User: The target is a TerB family tellurite resistance protein from the PVC group.

Target sequence: MTISELTHKQLVGLVALLEAVVMADKTVSLPEQDVLSTVVAAVGEEMYRALLEDADNRFENLEALKRYLTEISDQGAREVIYGTVWEEAVASPSVNHQESELLAWLASTWAITV

Starting minibinder: PPNLSPREALRNPHLLPPSPDAPERLARYKAFKRPMLRYVAAALAGDEAVLDVLRDAAEREEDPDIRRMYELSYNVFAFILAAQQ

In silico complex, binder last:
């Protein structure tokens, strides 16, 4: 399953998670930009902007995002989203406890298996 | 271009690299991604040995970028295992 096969709901979840991870850093390095560019290439710039706007309008806080994410039940979608967000977090040159805790919560909540 | 602020990167997709497919960078991510997902599954099963594997891998890794990936993974999996107690 690839990013381009995700539904709109699943893509909003992906983009919101990427936003949370990227906003936790002071700057966004080239490796981190590469992961974002992969997502933009998969959905197109126009759709990406719409997804980001939708996510901004839906999620006032992290708790709202977490509630939304529990409603994403497709295992293939969960694994694609988790893997993409993980690549973004790992691309950072520094360890961030907020990102680590978010990834741990997500893996536990979605029962990620490979 | 050099580093972007979080808002610049998120809100200006036209500033992002046009092709994120540098062969060496892609090969590095692929080599790391598959083992990492297996470690997630082990941690969810409560296998505390995964922390030892990640610590040993980090100590042996000569590439500082890949070592940092193991260190971040150690932290993530420590959170997962702690939440199961």
């Amino acid at each position: 399953m690839t990013i381009s096969e995700l539904t709109h709901k699943q893509l909003v979840g992906l983009v919101a998670l990427l936003e949370a991870v990227v906003m936790a850093d002071k700057t966004v390095s080239l490796p981190e930009q590469d992961v974002l560019s992969t997502v933009v290439a998969a959905v197109g710039e126009e759709m990406y902007r719409a997804l980001l706007e939708d996510a901004d309008n839906r999620f006032e806080n992290l708790e709202a995002l977490k509630r939304y994410l529990t409603e994403i039940s497709d295992q293939g979608a969960r694994e694609v989203i988790y893997g993409t967000v993980w690549e973004e977090a790992v691309a950072s040159p520094s360890v961030n406890h907020q990102e680590s805790e978010l990834l741990a919560w997500l893996a536990s909540t979605w029962a990620i298996t490979v | 271009p050099p580093n972007l602020s979080p808002r610049e990167a998120l809100r200006n997709p036209h500033l992002l690299p046009p092709s994120p497919d540098a062969p060496e960078r892609l090969a590095r991510y692929k080599a790391f991604k598959r083992p990492m997902l297996r470690y997630v599954a082990a941690a969810l099963a409560g296998d505390e040995a995964v922390l030892d594997v990640l610590r040993d891998a980090a100590e042996r890794e000569e590439d500082p970028d890949i070592r940092r990936m193991y260190e971040l993974s150690y932290n993530v999996f420590a959170f997962i295992l702690a939440a199961q107690q």

Model: All structures and outcomes here are computed rather than measured, so every statement about binding is a prediction from a modelled interface.

User: The first round changes the binder's P to Y at position 6, A to F at 9 and V to M at 40. P6 rests on target V22, M23, K26 and V28, A9 on V28, and V40 grazes A107 and I112. What happens?

Model: The modelled interaction gets much weaker, and no reliable pose emerges. Two aromatic rings may overcrowd the area around target V28, though neither is tested alone.

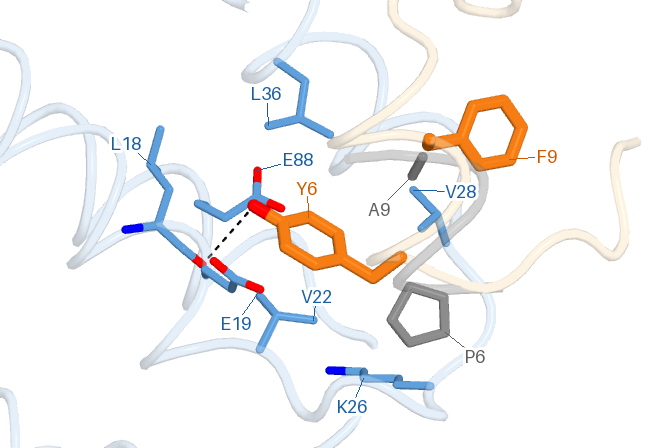
P to Y at position 6 and A to F at 9 near target V22, K26 and V28, with old side chains gray, new ones orange and target residues blue. Dashes in these pictures mark polar contacts in a single prediction; some don't hold up in repeat predictions, and the text doesn't count them.

User: What about S to Y at position 73 and V to L at 76? S73 brushes target W86, while V76 sits against S100, L103 and A104.

Model: This is expected to be a much weaker binder, again with an uncertain pose. Both substitutions add bulk to the binder's fourth helix, where room may be limited.

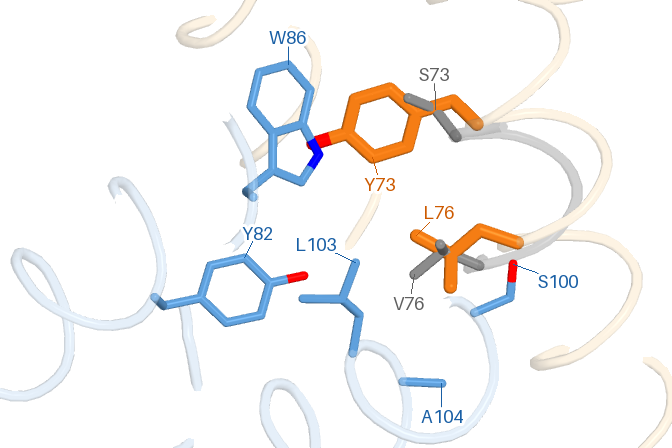
S to Y at position 73 and V to L at 76, near target W86, L103 and A104.

User: Next are L to Y at position 16 and R to L at 68. L16 touches target Q33, L36 and S37, and R68 hydrogen-bonds to the P93 backbone.

Model: The modelled interaction gets stronger, making this the baseline. Y16 lies against target L30 and Q33, and L68 against P93 and S94. Binder R7 also gains salt bridges to target E19 and D56, so the benefit may be partly indirect.

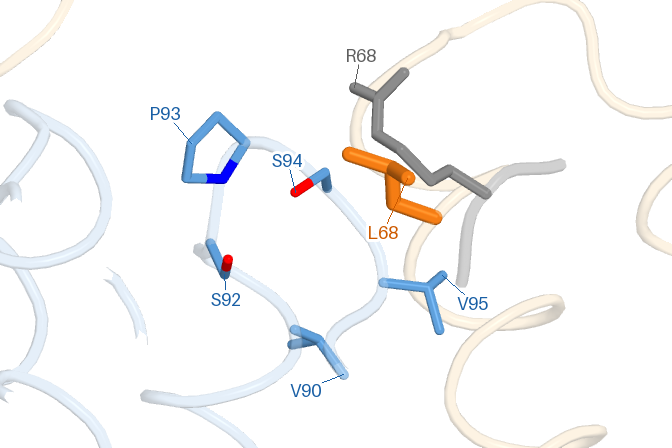
R to L at position 68, beside target P93 and S94.

User: And A to S at position 41 with M to Q at 69? A41 grazes target I112 and T113, and M69 rests on V90.

Model: A weaker binder is expected. S41 makes no lasting contact, while Q69 keeps target V90 and hydrogen-bonds to W86. Added polarity may suit these largely nonpolar surroundings poorly, and binder R7 loses its salt bridges.

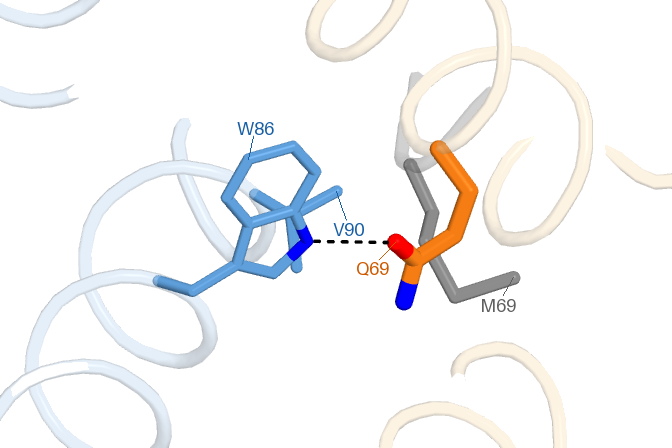
M to Q at position 69, beside target W86 and V90.

User: Suppose we change R to K at position 11 and M to Y at 69, over target V90? R11 contacts target R49 and L52 and forms a salt bridge with D56.

Model: The modelled interaction weakens. Y69 adds packing and a hydrogen bond with target W86, but K11 only skims L52. Lysine keeps the charge yet may lack the reach to pair with D56.

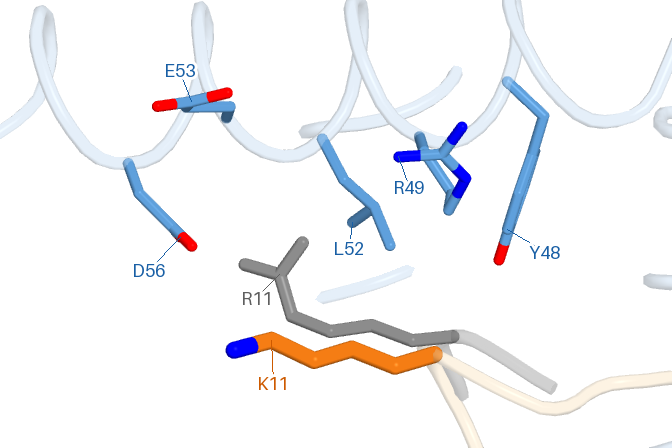
R to K at position 11, near target R49, L52 and D56.

User: How about N to R at position 12 and I to N at 80? N12 hydrogen-bonds to target R49, and I80 covers A104.

Model: The design is expected to bind much more weakly, and its placement is unreliable. Arginine could repel target R49, and asparagine would give up a hydrophobic contact.

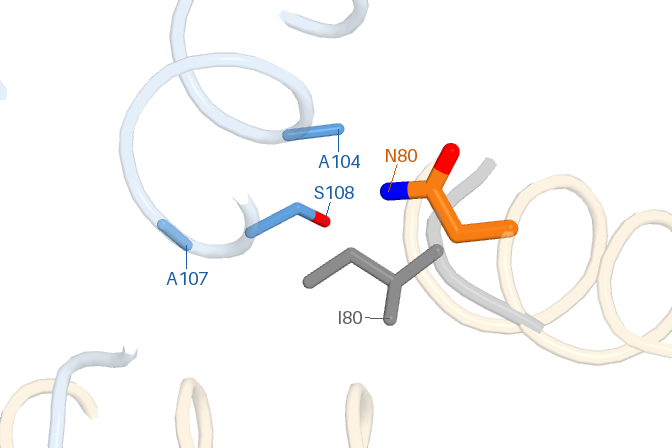
I to N at position 80 near target A104, with the variant overlaid on the earlier design's pose.

User: Now take K to Q at position 33, L to F at 44 and L to R at 68. K33 touches target G83, L44 meets A107, S108 and A111, and L68 meets P93 and S94.

Model: This is expected to be a stronger binder and becomes the baseline. Q33 lies on target W86, F44 on S108, and R68 hydrogen-bonds to the backbone of V90 and S92. Arginine suits exposed carbonyls, but both directions at position 68 accompany gains, so its contribution is unclear.

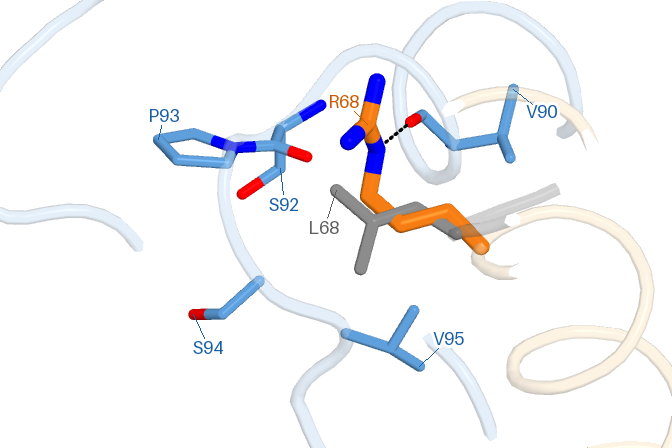
L to R at position 68, beside target V90 and S92.

User: What follows from L to S at position 10 and F to W at 79? L10 nestles among target E19, V22, L36, Y48 and L52, and F79 against H97, S100 and E101.

Model: The modelled interaction gets weaker. S10 hydrogen-bonds to target E19 but loses L36 and L52, probably underfilling a hydrophobic hollow. W79 trades target H97 for A104.

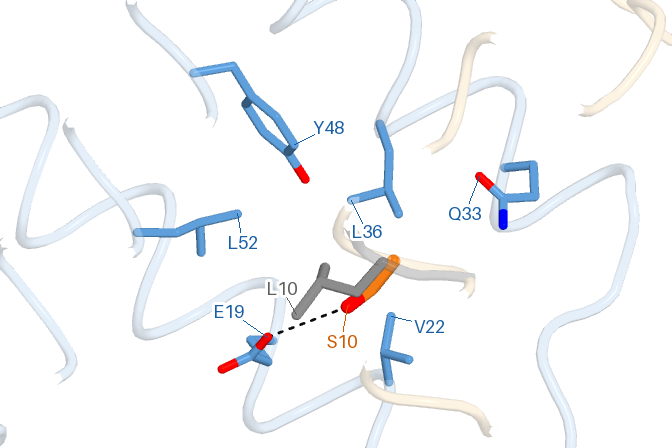
L to S at position 10, among target E19, V22, L36 and L52.

User: And H to V at position 14 with Q to L at 33? H14 hydrogen-bonds to target E45, and Q33 rests on W86.

Model: Expect a much weaker binder. V14 hardly reaches target E45, L33 shifts to Y82, and binder R7 loses its salt bridges. Both positions may favor polar side chains.

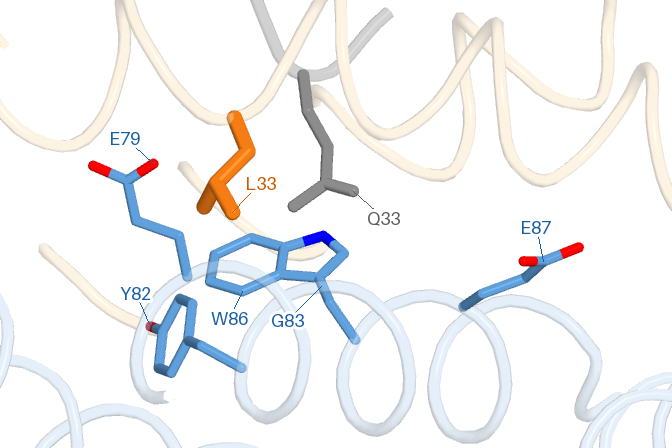
Q to L at position 33, near target Y82 and W86.

User: Consider Y to L at position 16 and P to I at 17. Y16 touches target L30 and Q33, while P17 has no lasting contact.

Model: The modelled interaction is essentially unchanged, so the baseline stays. L16 returns to target Q33, L36 and S37, and I17 grazes D34. Leucine and tyrosine seem to offer comparable packing.

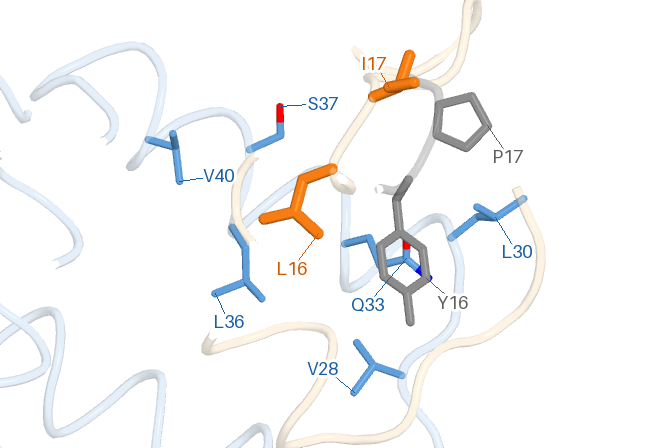
Y to L at position 16 and P to I at 17, near target L30, Q33 and L36.

User: What about H to V at position 14, N to H at 75 and A to E at 82? H14 bonds to target E45, N75 touches V95, and A82 has no regular partner.

Model: This is expected to be a weaker binder. V14 moves to target S37 and V40, H75 keeps V95, and E82 finds no partner. Both valine variants at 14 fare poorly, suggesting that histidine's hydrogen bonding helps.

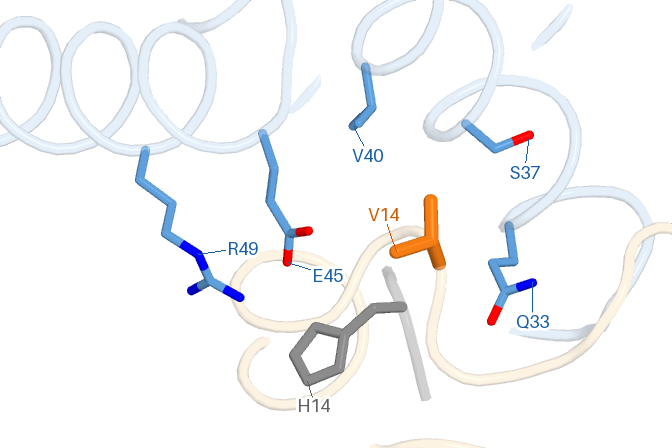
H to V at position 14, near target S37, V40 and E45.

User: Next come S to D at position 19 and A to Y at 22. S19 hydrogen-bonds to target D34, which A22 also touches.

Model: The modelled interaction becomes weaker. Y22 additionally reaches target T38, but D19 puts a negative charge beside D34, so repulsion is a likely cause.

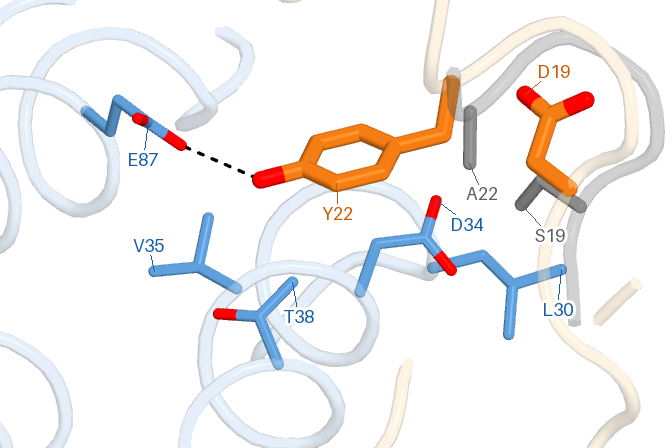
S to D at position 19 and A to Y at 22, near target D34 and T38.

User: How do L to I at position 10, P to A at 13 and F to H at 79 fare? L10 fills the hollow by target V22 and L52, P13 touches V40 and Y48, and F79 meets H97, S100 and E101.

Model: Predicted binding stays about level. I10 keeps target V22 and L52, A13 touches L36 and Y48, and H79 meets S100, E101 and A104. Unlike serine, isoleucine plausibly preserves the hydrophobic filling.

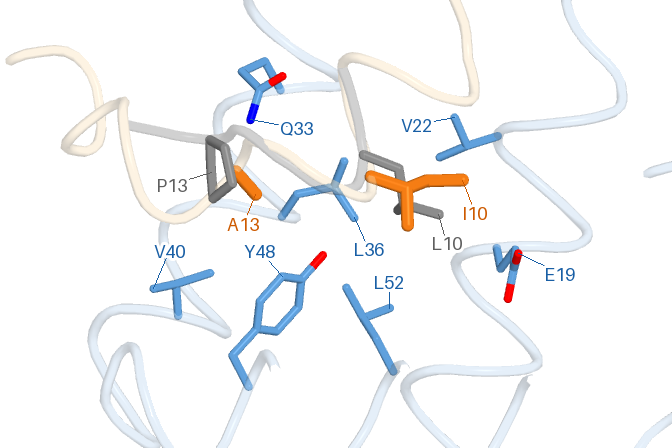
L to I at position 10 and P to A at 13, near target V22, L36 and Y48.

User: And A to N at position 9 with M to H at 36? A9 touches target V28 and makes a backbone hydrogen bond with Q33, while M36 now lacks a consistent contact.

Model: A stronger binder is expected, and it becomes the baseline. N9 keeps the same contacts. H36 packs against target Y82 and W86 and hydrogen-bonds to Y82. A polar ring suits that aromatic pair and may explain the gain, though the substitutions come together.

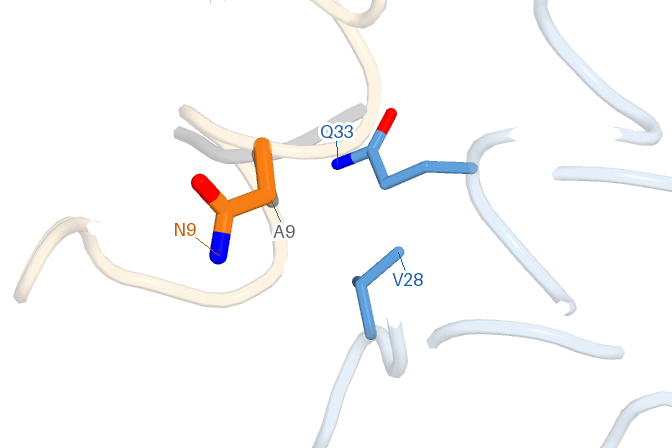
A to N at position 9, beside target V28 and Q33.

User: What of A to K at position 22 and N to K at 75? A22 touches target D34, and N75 hydrogen-bonds to S100.

Model: The modelled interaction barely changes. K22 touches target D34 without forming a salt bridge, while K75 lies along V95 and S100, perhaps offsetting the lost hydrogen bond.

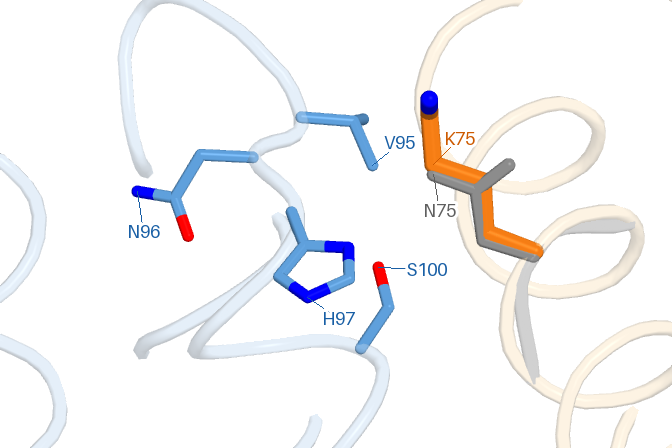
N to K at position 75, near target V95 and S100.

User: Then H to Y at position 36, V to I at 40 and I to L at 80? H36 engages target Y82 and W86, V40 skims Y82, A107 and I112, and I80 covers A104.

Model: Binding is expected to be similar. Y36 keeps the ring contacts and hydrogen bond, I40 still grazes target A107 and I112, and L80 covers A104. Each preserves the chemistry, which probably explains the tolerance.

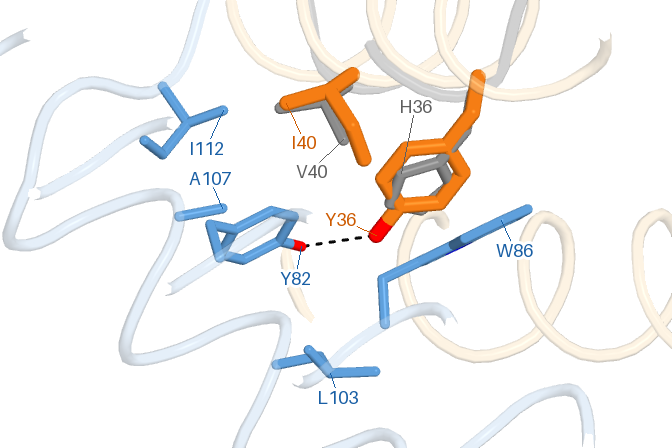
H to Y at position 36 and V to I at 40, near target Y82, W86 and I112.

User: What about R to Y at position 25 and H to L at 36? R25 touches target P31 and forms a salt bridge with D34, and H36 bonds to Y82 beside W86.

Model: The modelled interaction gets far weaker. Y25 retains target P31 but replaces the salt bridge with a neutral hydrogen bond, while L36 keeps only W86. Either loss could be responsible.

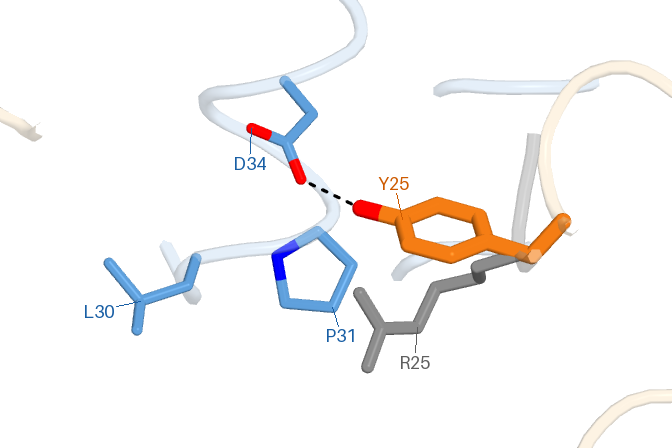
R to Y at position 25, near target P31 and D34.

User: And P to A at position 13 with S to T at 73? P13 meets target L36, V40 and Y48, and S73 brushes W86.

Model: There is little change in the modelled interaction. A13 keeps target L36 and Y48, and T73 still brushes W86. Proline's ring appears dispensable here.

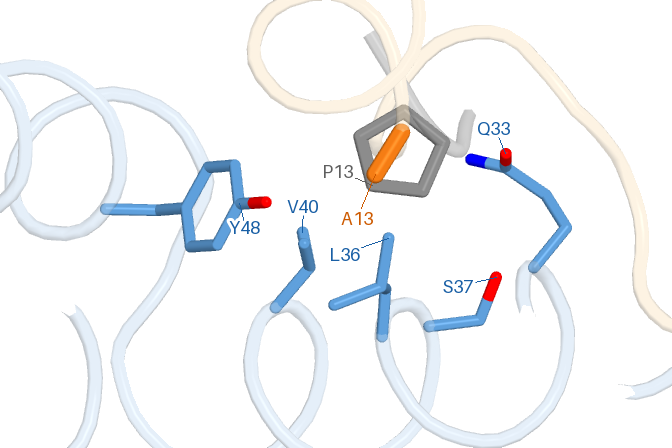
P to A at position 13, near target L36, V40 and Y48.

User: Which design is best overall, and what does this target want?

Model: The best is the baseline from round 14, expected to be a much stronger binder than the start, with a confidently modelled interface. It carries N9, Y16, Q33, H36 and F44, with R68 restored.

Final sequence: PPNLSPRENLRNPHLYPPSPDAPERLARYKAFQRPHLRYVAAAFAGDEAVLDVLRDAAEREEDPDIRRMYELSYNVFAFILAAQQ

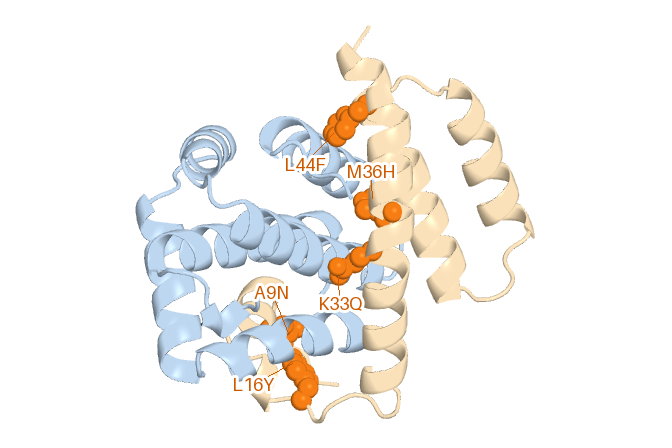
The final complex, with the target pale blue, the binder pale orange and side chains that differ from the start as orange spheres.

The predictions favor leucine or isoleucine at binder position 10, between target V22 and L52, and a hydrogen-bonding ring, histidine or tyrosine, at 36 against target Y82 and W86. They favor keeping binder R7, R11 and R25 opposite target E19, D56 and D34, with polar side chains at 12, 14, 19 and 33. Along the fourth helix, nonpolar binder M69, L72, V76 and I80 cover the surface from target W86 to A104.

Since substitutions come in groups, these preferences are inferences. The predictions disfavor like charges beside target D34 or R49, large rings at binder positions 6, 9 and 73, and small polar replacements at 10 and 80.